Target, 50S ribosomal protein L23 from a marine metagenome: MNVNNQYAFKVDVNSTKREIKKAVEEYFSVEVNKVRVLKVKGKSKRSRFRIKKRPNWKKAYVSLAEGQTIDVGME

Starting minibinder: ELNLPSDFDVDALERRLRRIRREARRRGFRARARYAAKALRIIRLFKARGDYSPAGKRRLNIALNIYISQIARARRRLVARGELPPHH

All structures and binding effects here are computed predictions, not experimental measurements.

## Mutant 1

What does E1F do at the binder's N-terminus?

Predicted binding is unchanged. E1 only grazes target K10, and the aromatic ring finds no lasting partner. The starting design remains the parent.

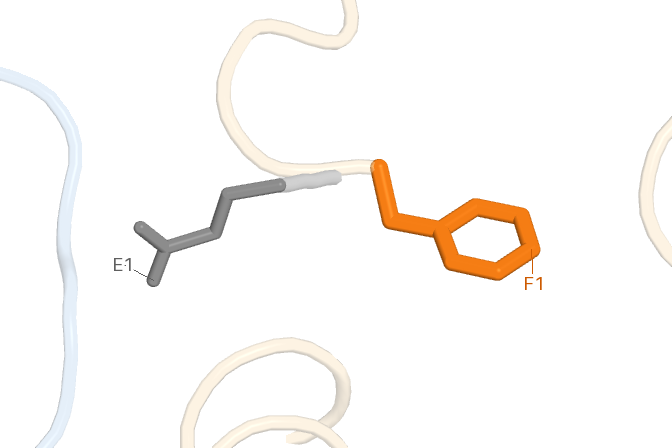
E1F, with the old binder overlaid on the new pose, shows the old side chain in gray and the new in orange, with no target residue (blue in close-ups) near enough to draw. Here and below, any dashes link polar atoms that lie close in one sampled model; the discussion ignores those that don't recur across predictions.

## Mutant 2

How does E1N fare with R58N and Y67R in helix 3?

The combination is predicted to be neutral and is set aside. N1 still grazes target K10, while N58 replaces a salt bridge to target E19 with a hydrogen bond. R67 stays against target F28 but leaves V72, hydrogen bonding to the D71 backbone instead. Binder I62 and Q70 gain contacts, so gains may offset losses.

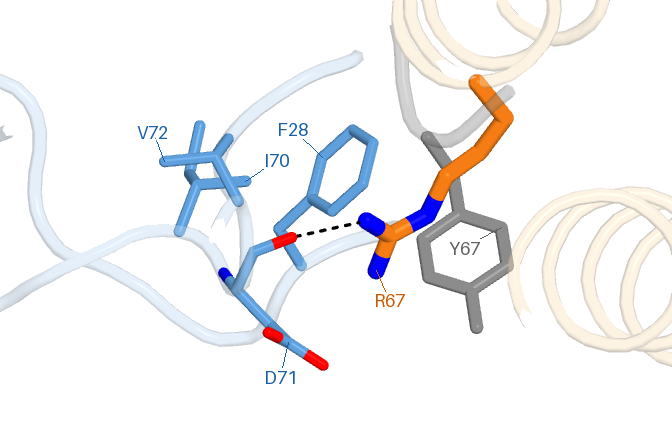
Y67R with target F28, I70, D71 and V72.

## Mutant 3

What follows from L45Q in helix 2, with I71V and R75N in helix 3?

Predicted binding holds steady, and the parent stays. Q45 lies against target Y27 as leucine does, suggesting that this site tolerates polarity. V71 loses only a glancing contact with target V72, and neither residue at 75 engages the target.

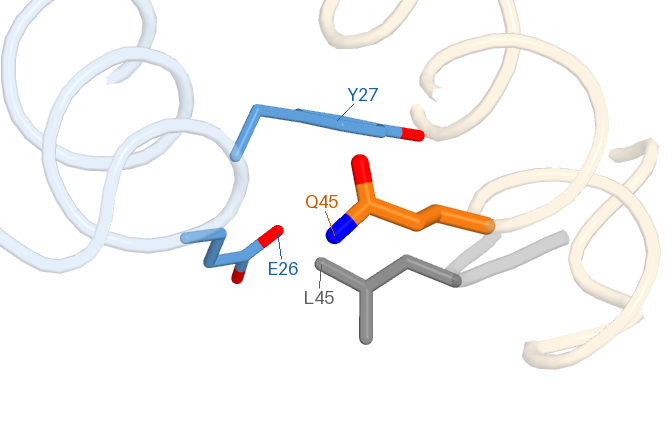
L45Q with target E26 and Y27.

## Mutant 4

Does the loop substitution S6D matter?

It is predicted to be neutral and is not kept. Neither side chain has a steady target contact, so the added charge has no evident partner.

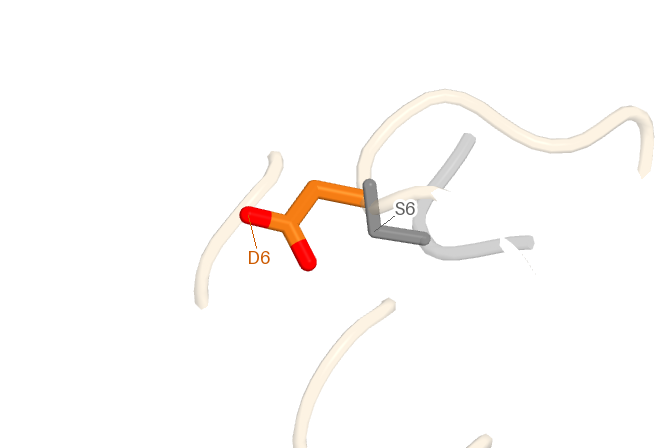
S6D, with no target residue near enough to draw.

## Mutant 5

What happens with Y35W and L45I in helix 2, plus S69N in helix 3?

No change in binding is predicted, so the parent stands. The ring at 35 exchanges one hydrophobic partner for another, target M74 for V72. I45 still rests on target Y27, and N69 only brushes target F9 and K10.

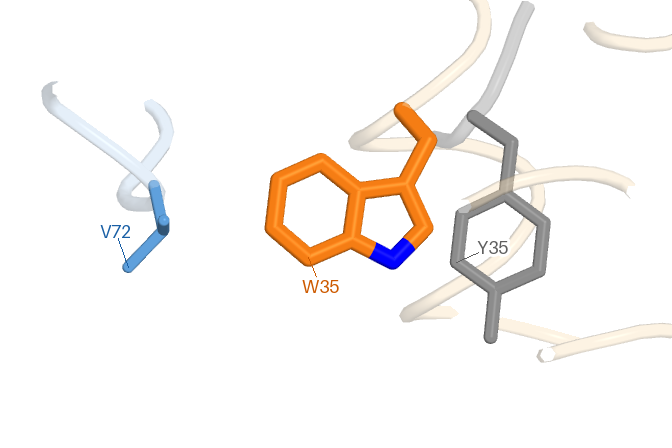
Y35W with target V72, the old binder overlaid on the new pose.

## Mutant 6

What is the effect of R18E in helix 1, with L45K and R49G in helix 2?

Predicted binding is unchanged, and none is retained. Position 18 is off the interface. G49 gives up arginine's packing and backbone hydrogen bond with target E26, but K45 bonds to that backbone while lying against Y27, possibly compensating.

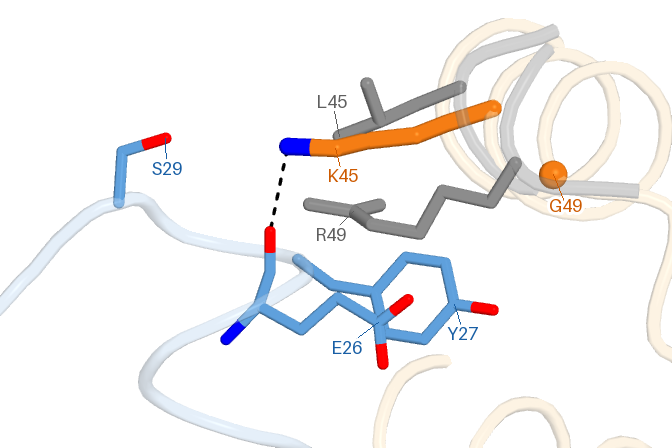
L45K and R49G with target E26, Y27 and S29.

## Mutant 7

How do R59H, L60W and I71E act together in helix 3?

They are predicted to diminish binding greatly and are discarded. In the parent, R59 lies against target K22 and A23 and forms a salt bridge with E26, L60 meets Y27, and I71 grazes V72. The mutant cannot be placed reliably on the target. A lost charge pair or crowding by tryptophan could be responsible, but neither is tested separately.

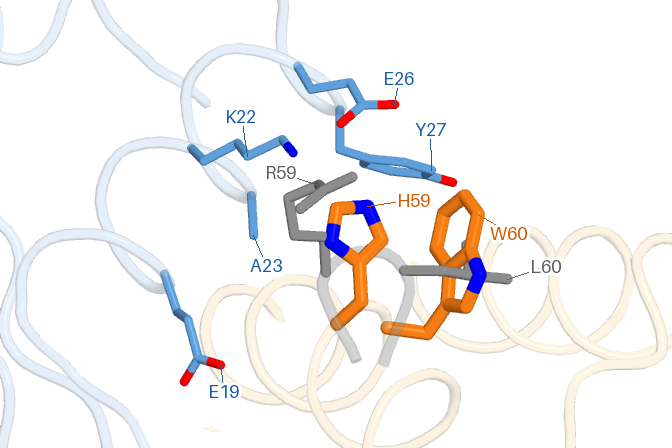
R59H and L60W with target E19, K22, A23, E26 and Y27.

## Mutant 8

What does L45K do alone?

It leaves predicted binding, and the parent, as they are. Lysine's hydrocarbon stem can stand in for leucine against target Y27, and its added hydrogen bond to the E26 backbone brings no apparent benefit.

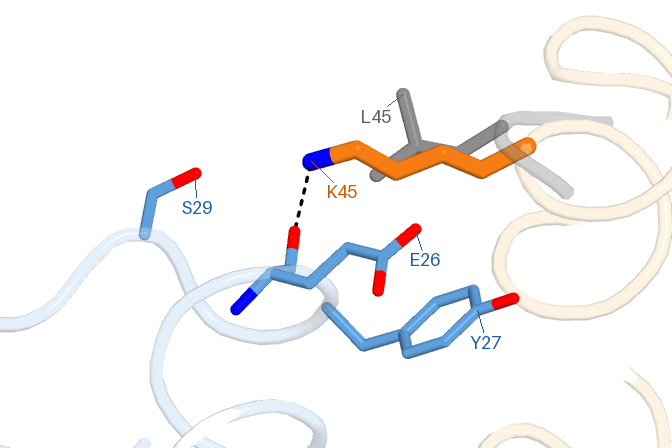
L45K with target E26, Y27 and S29.

## Mutant 9

What comes of the loop substitutions E1D and S6A, with R49A?

The set is predicted to be neutral and is dropped. Neither D1 nor A6 engages the target. A49 loses the contacts with target E26, this time without K45 to compensate, suggesting that R49 is dispensable.

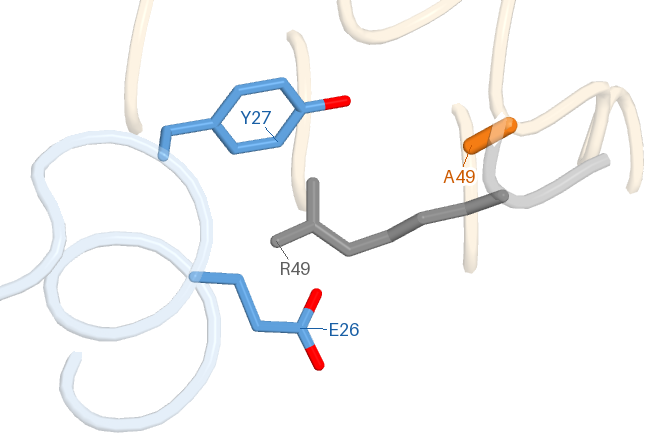
R49A with target E26 and Y27.

## Mutant 10

How does the binder respond to R34Q in helix 2?

Predicted binding is unaffected, and the parent remains. Both side chains only skim target G73 and E75, so the positive charge seems to contribute little in this pose.

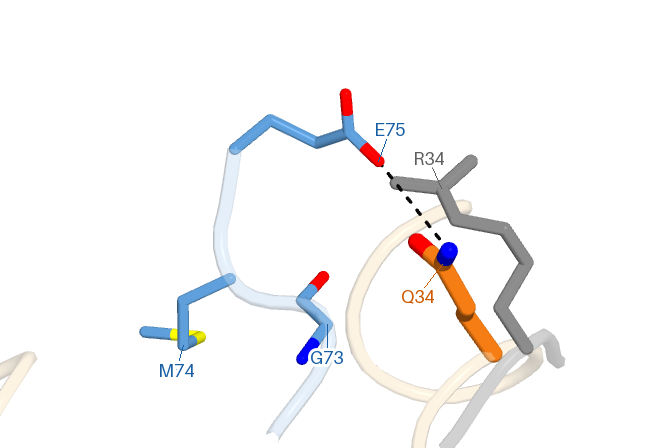
R34Q with target G73, M74 and E75.

## Mutant 11

What about R34K?

This too is predicted to be neutral and is not adopted. K34 has no steady target contact, and binder K38 loses its salt bridge to target D71, apparently at little cost.

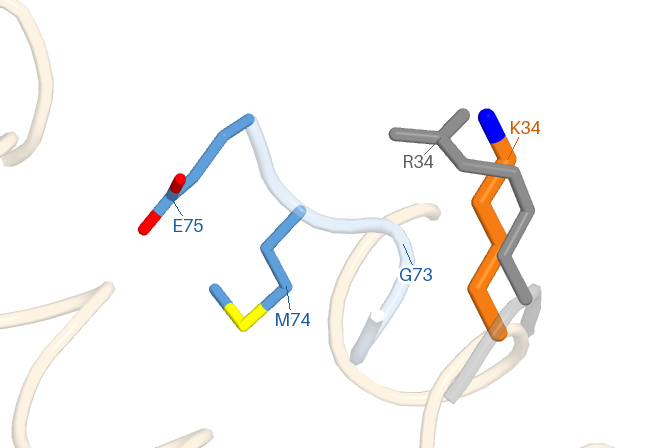
R34K with target G73, M74 and E75.

## Mutant 12

What happens when E1F joins I42L and F46M in helix 2?

The mutant is predicted to bind more tightly and becomes the parent. F1 now packs against target K10, V11 and W57, which offer nonpolar surface suited to a ring. Binder N3 packs against and hydrogen bonds to target D12, and binder Y67 bonds to the D71 backbone. L42 preserves contact with target Y27 and F28, and M46 with Y27. Since E1F alone is neutral, the helix substitutions may help the N-terminus settle.

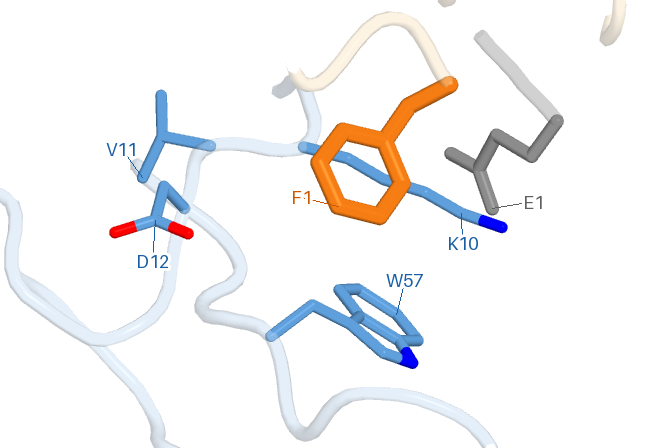
E1F with target K10, V11, D12 and W57, the old binder overlaid on the new pose.

## Mutant 13

How does L42V affect this parent?

Predicted binding is reduced, so L42 stays. Valine touches target Y27 but no longer F28, probably because it is shorter than leucine or isoleucine. Binder N3 also loses its packing on target D12, and binder K38 and Y67 lose their polar links to target D71.

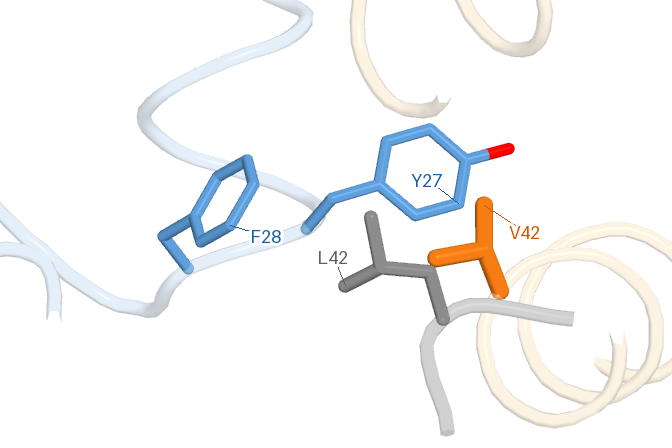
L42V with target Y27 and F28.

## Mutant 14

Does the loop substitution D7N make a difference?

None is predicted, and the parent is kept. The charge it removes has no steady partner on the target, nor does the new amide.

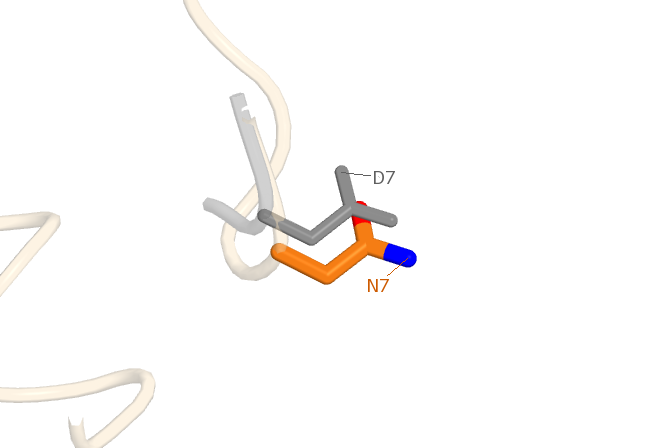
D7N, with no target residue near enough to draw.

## Mutant 15

What results from S6D and R18E with the reversion M46F?

Predicted binding is unchanged, so M46 stays. Positions 6 and 18 remain off the interface, and phenylalanine covers target Y27 as methionine does. Methionine therefore seems inessential to the gain in mutant 12.

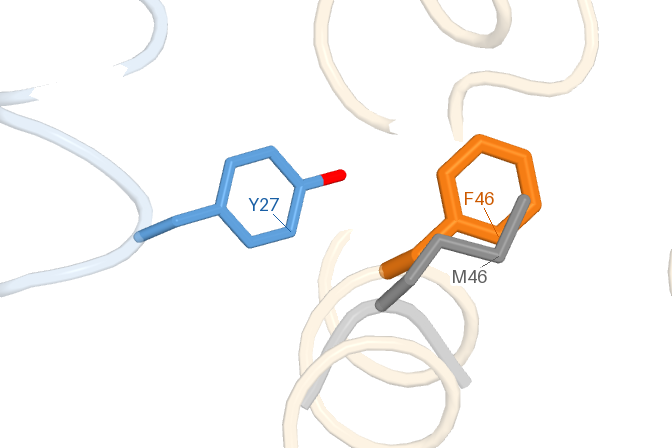
M46F with target Y27.

## Mutant 16

How does F1L fare with N65Y and Y67R in helix 3?

The result is a predicted loss, and the parent stands. L1 lets go of target K10, V11 and W57, while Y65 settles against K10 and V11, perhaps competing for that patch. R67 retains target F28 and the D71 backbone bond but loses V72. The pose shifts: binder Q70 gains a bond to the target D71 backbone, but binder N3 leaves target D12 and binder M46 leaves Y27. No single substitution can be blamed.

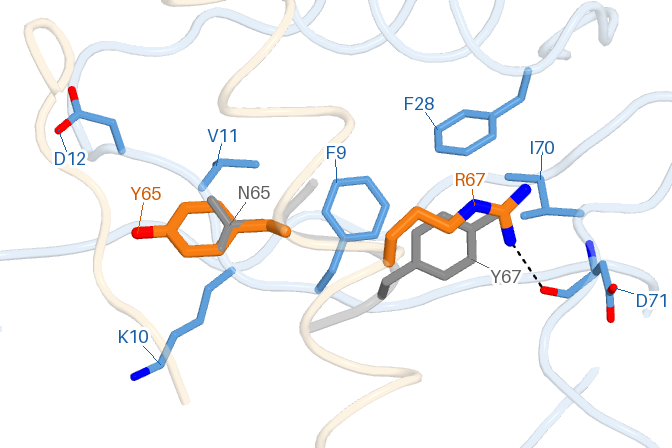
Y67R and N65Y with target F9, K10, V11, D12, F28, I70 and D71.

## Mutant 17

What does I68A do in helix 3?

It is predicted to boost binding greatly, making this mutant the parent. Neither residue at 68 has a steady target contact, so the effect appears indirect. Binder I71 now packs against target M74, while binder A74 meets target E75 and binder R77 forms a salt bridge with it. The links from binder K38 and Y67 to target D71 go, as does binder Q70's packing on V72. A smaller side chain may let the helices repack to receive the target's C-terminal tail.

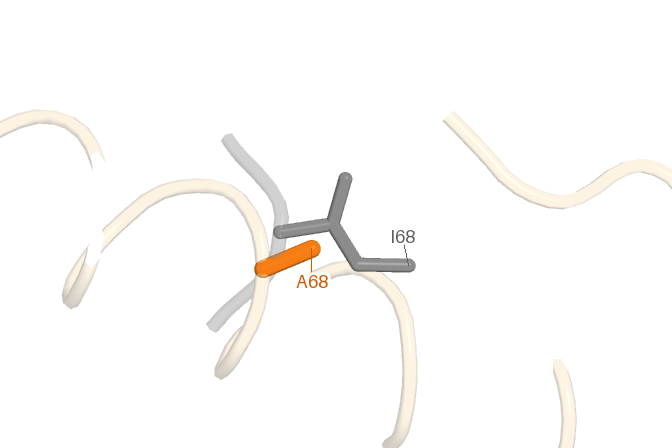
I68A, with no target residue near enough to draw.

## Mutant 18

What is the outcome of F1A with R58Y and I62L in helix 3?

Predicted binding is sharply reduced, and the parent is retained. A1 loses the ring's contacts with target K10, V11, D12 and W57. Y58 trades the salt bridge to target E19 for packing on E19 and S15 and a hydrogen bond to S15. L62 keeps target V11, I20 and A23 but loses E19. Binder N3 loses its bond to target D12, and binder K38 leaves V72. Losing the ring is a plausible cause, though it is not isolated.

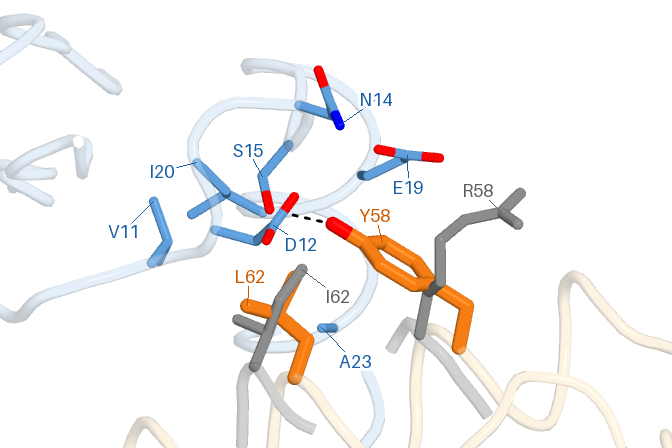
I62L and R58Y with target V11, S15, E19, I20 and A23.

## What the predictions favor

The best design is mutant 17, which carries E1F, I42L, F46M and I68A and is predicted to bind far more tightly than the start: FLNLPSDFDVDALERRLRRIRREARRRGFRARARYAAKALRLIRLMKARGDYSPAGKRRLNIALNIYASQIARARRRLVARGELPPHH

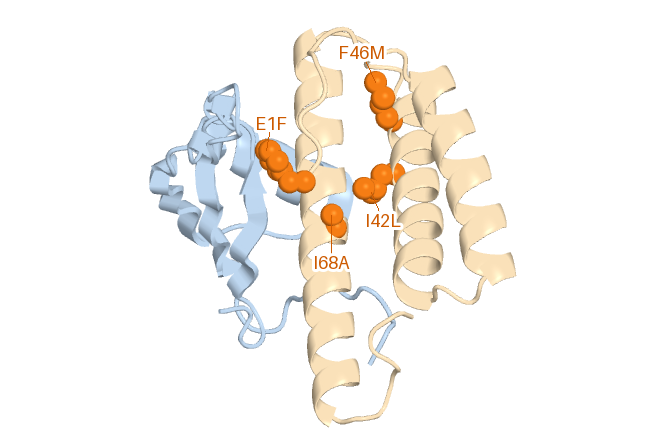
The final complex, with the target pale blue, the binder pale orange and side chains that differ from the start as orange spheres.

The predictions favor a hydrophobic surface around target Y27 and F28, supplied by binder L42, M46, L60, A63, I66 and Y67, with I62 against target V11, I20 and A23. Position 42 prefers leucine to the shorter valine, 46 accepts methionine or phenylalanine, and 45 tolerates polar side chains.

At one end, they favor F1 against target K10, V11 and W57, with N3 bonded to target D12, though the ring engages only after helix 2 changes. At the other, a small residue at 68 apparently helps binder I71, A74 and R77 meet target M74 and E75. Binder R58 and R59 complement the acidic target E19 and E26, although neither is tested alone. Substitutions at binder 6, 7, 18, 34 and 49 offer no predicted gain.

The changes to avoid are shortening L42 and, with less certainty because they come in combinations, removing the F1 ring or pairing the loss of R59 with a bulky residue at 60.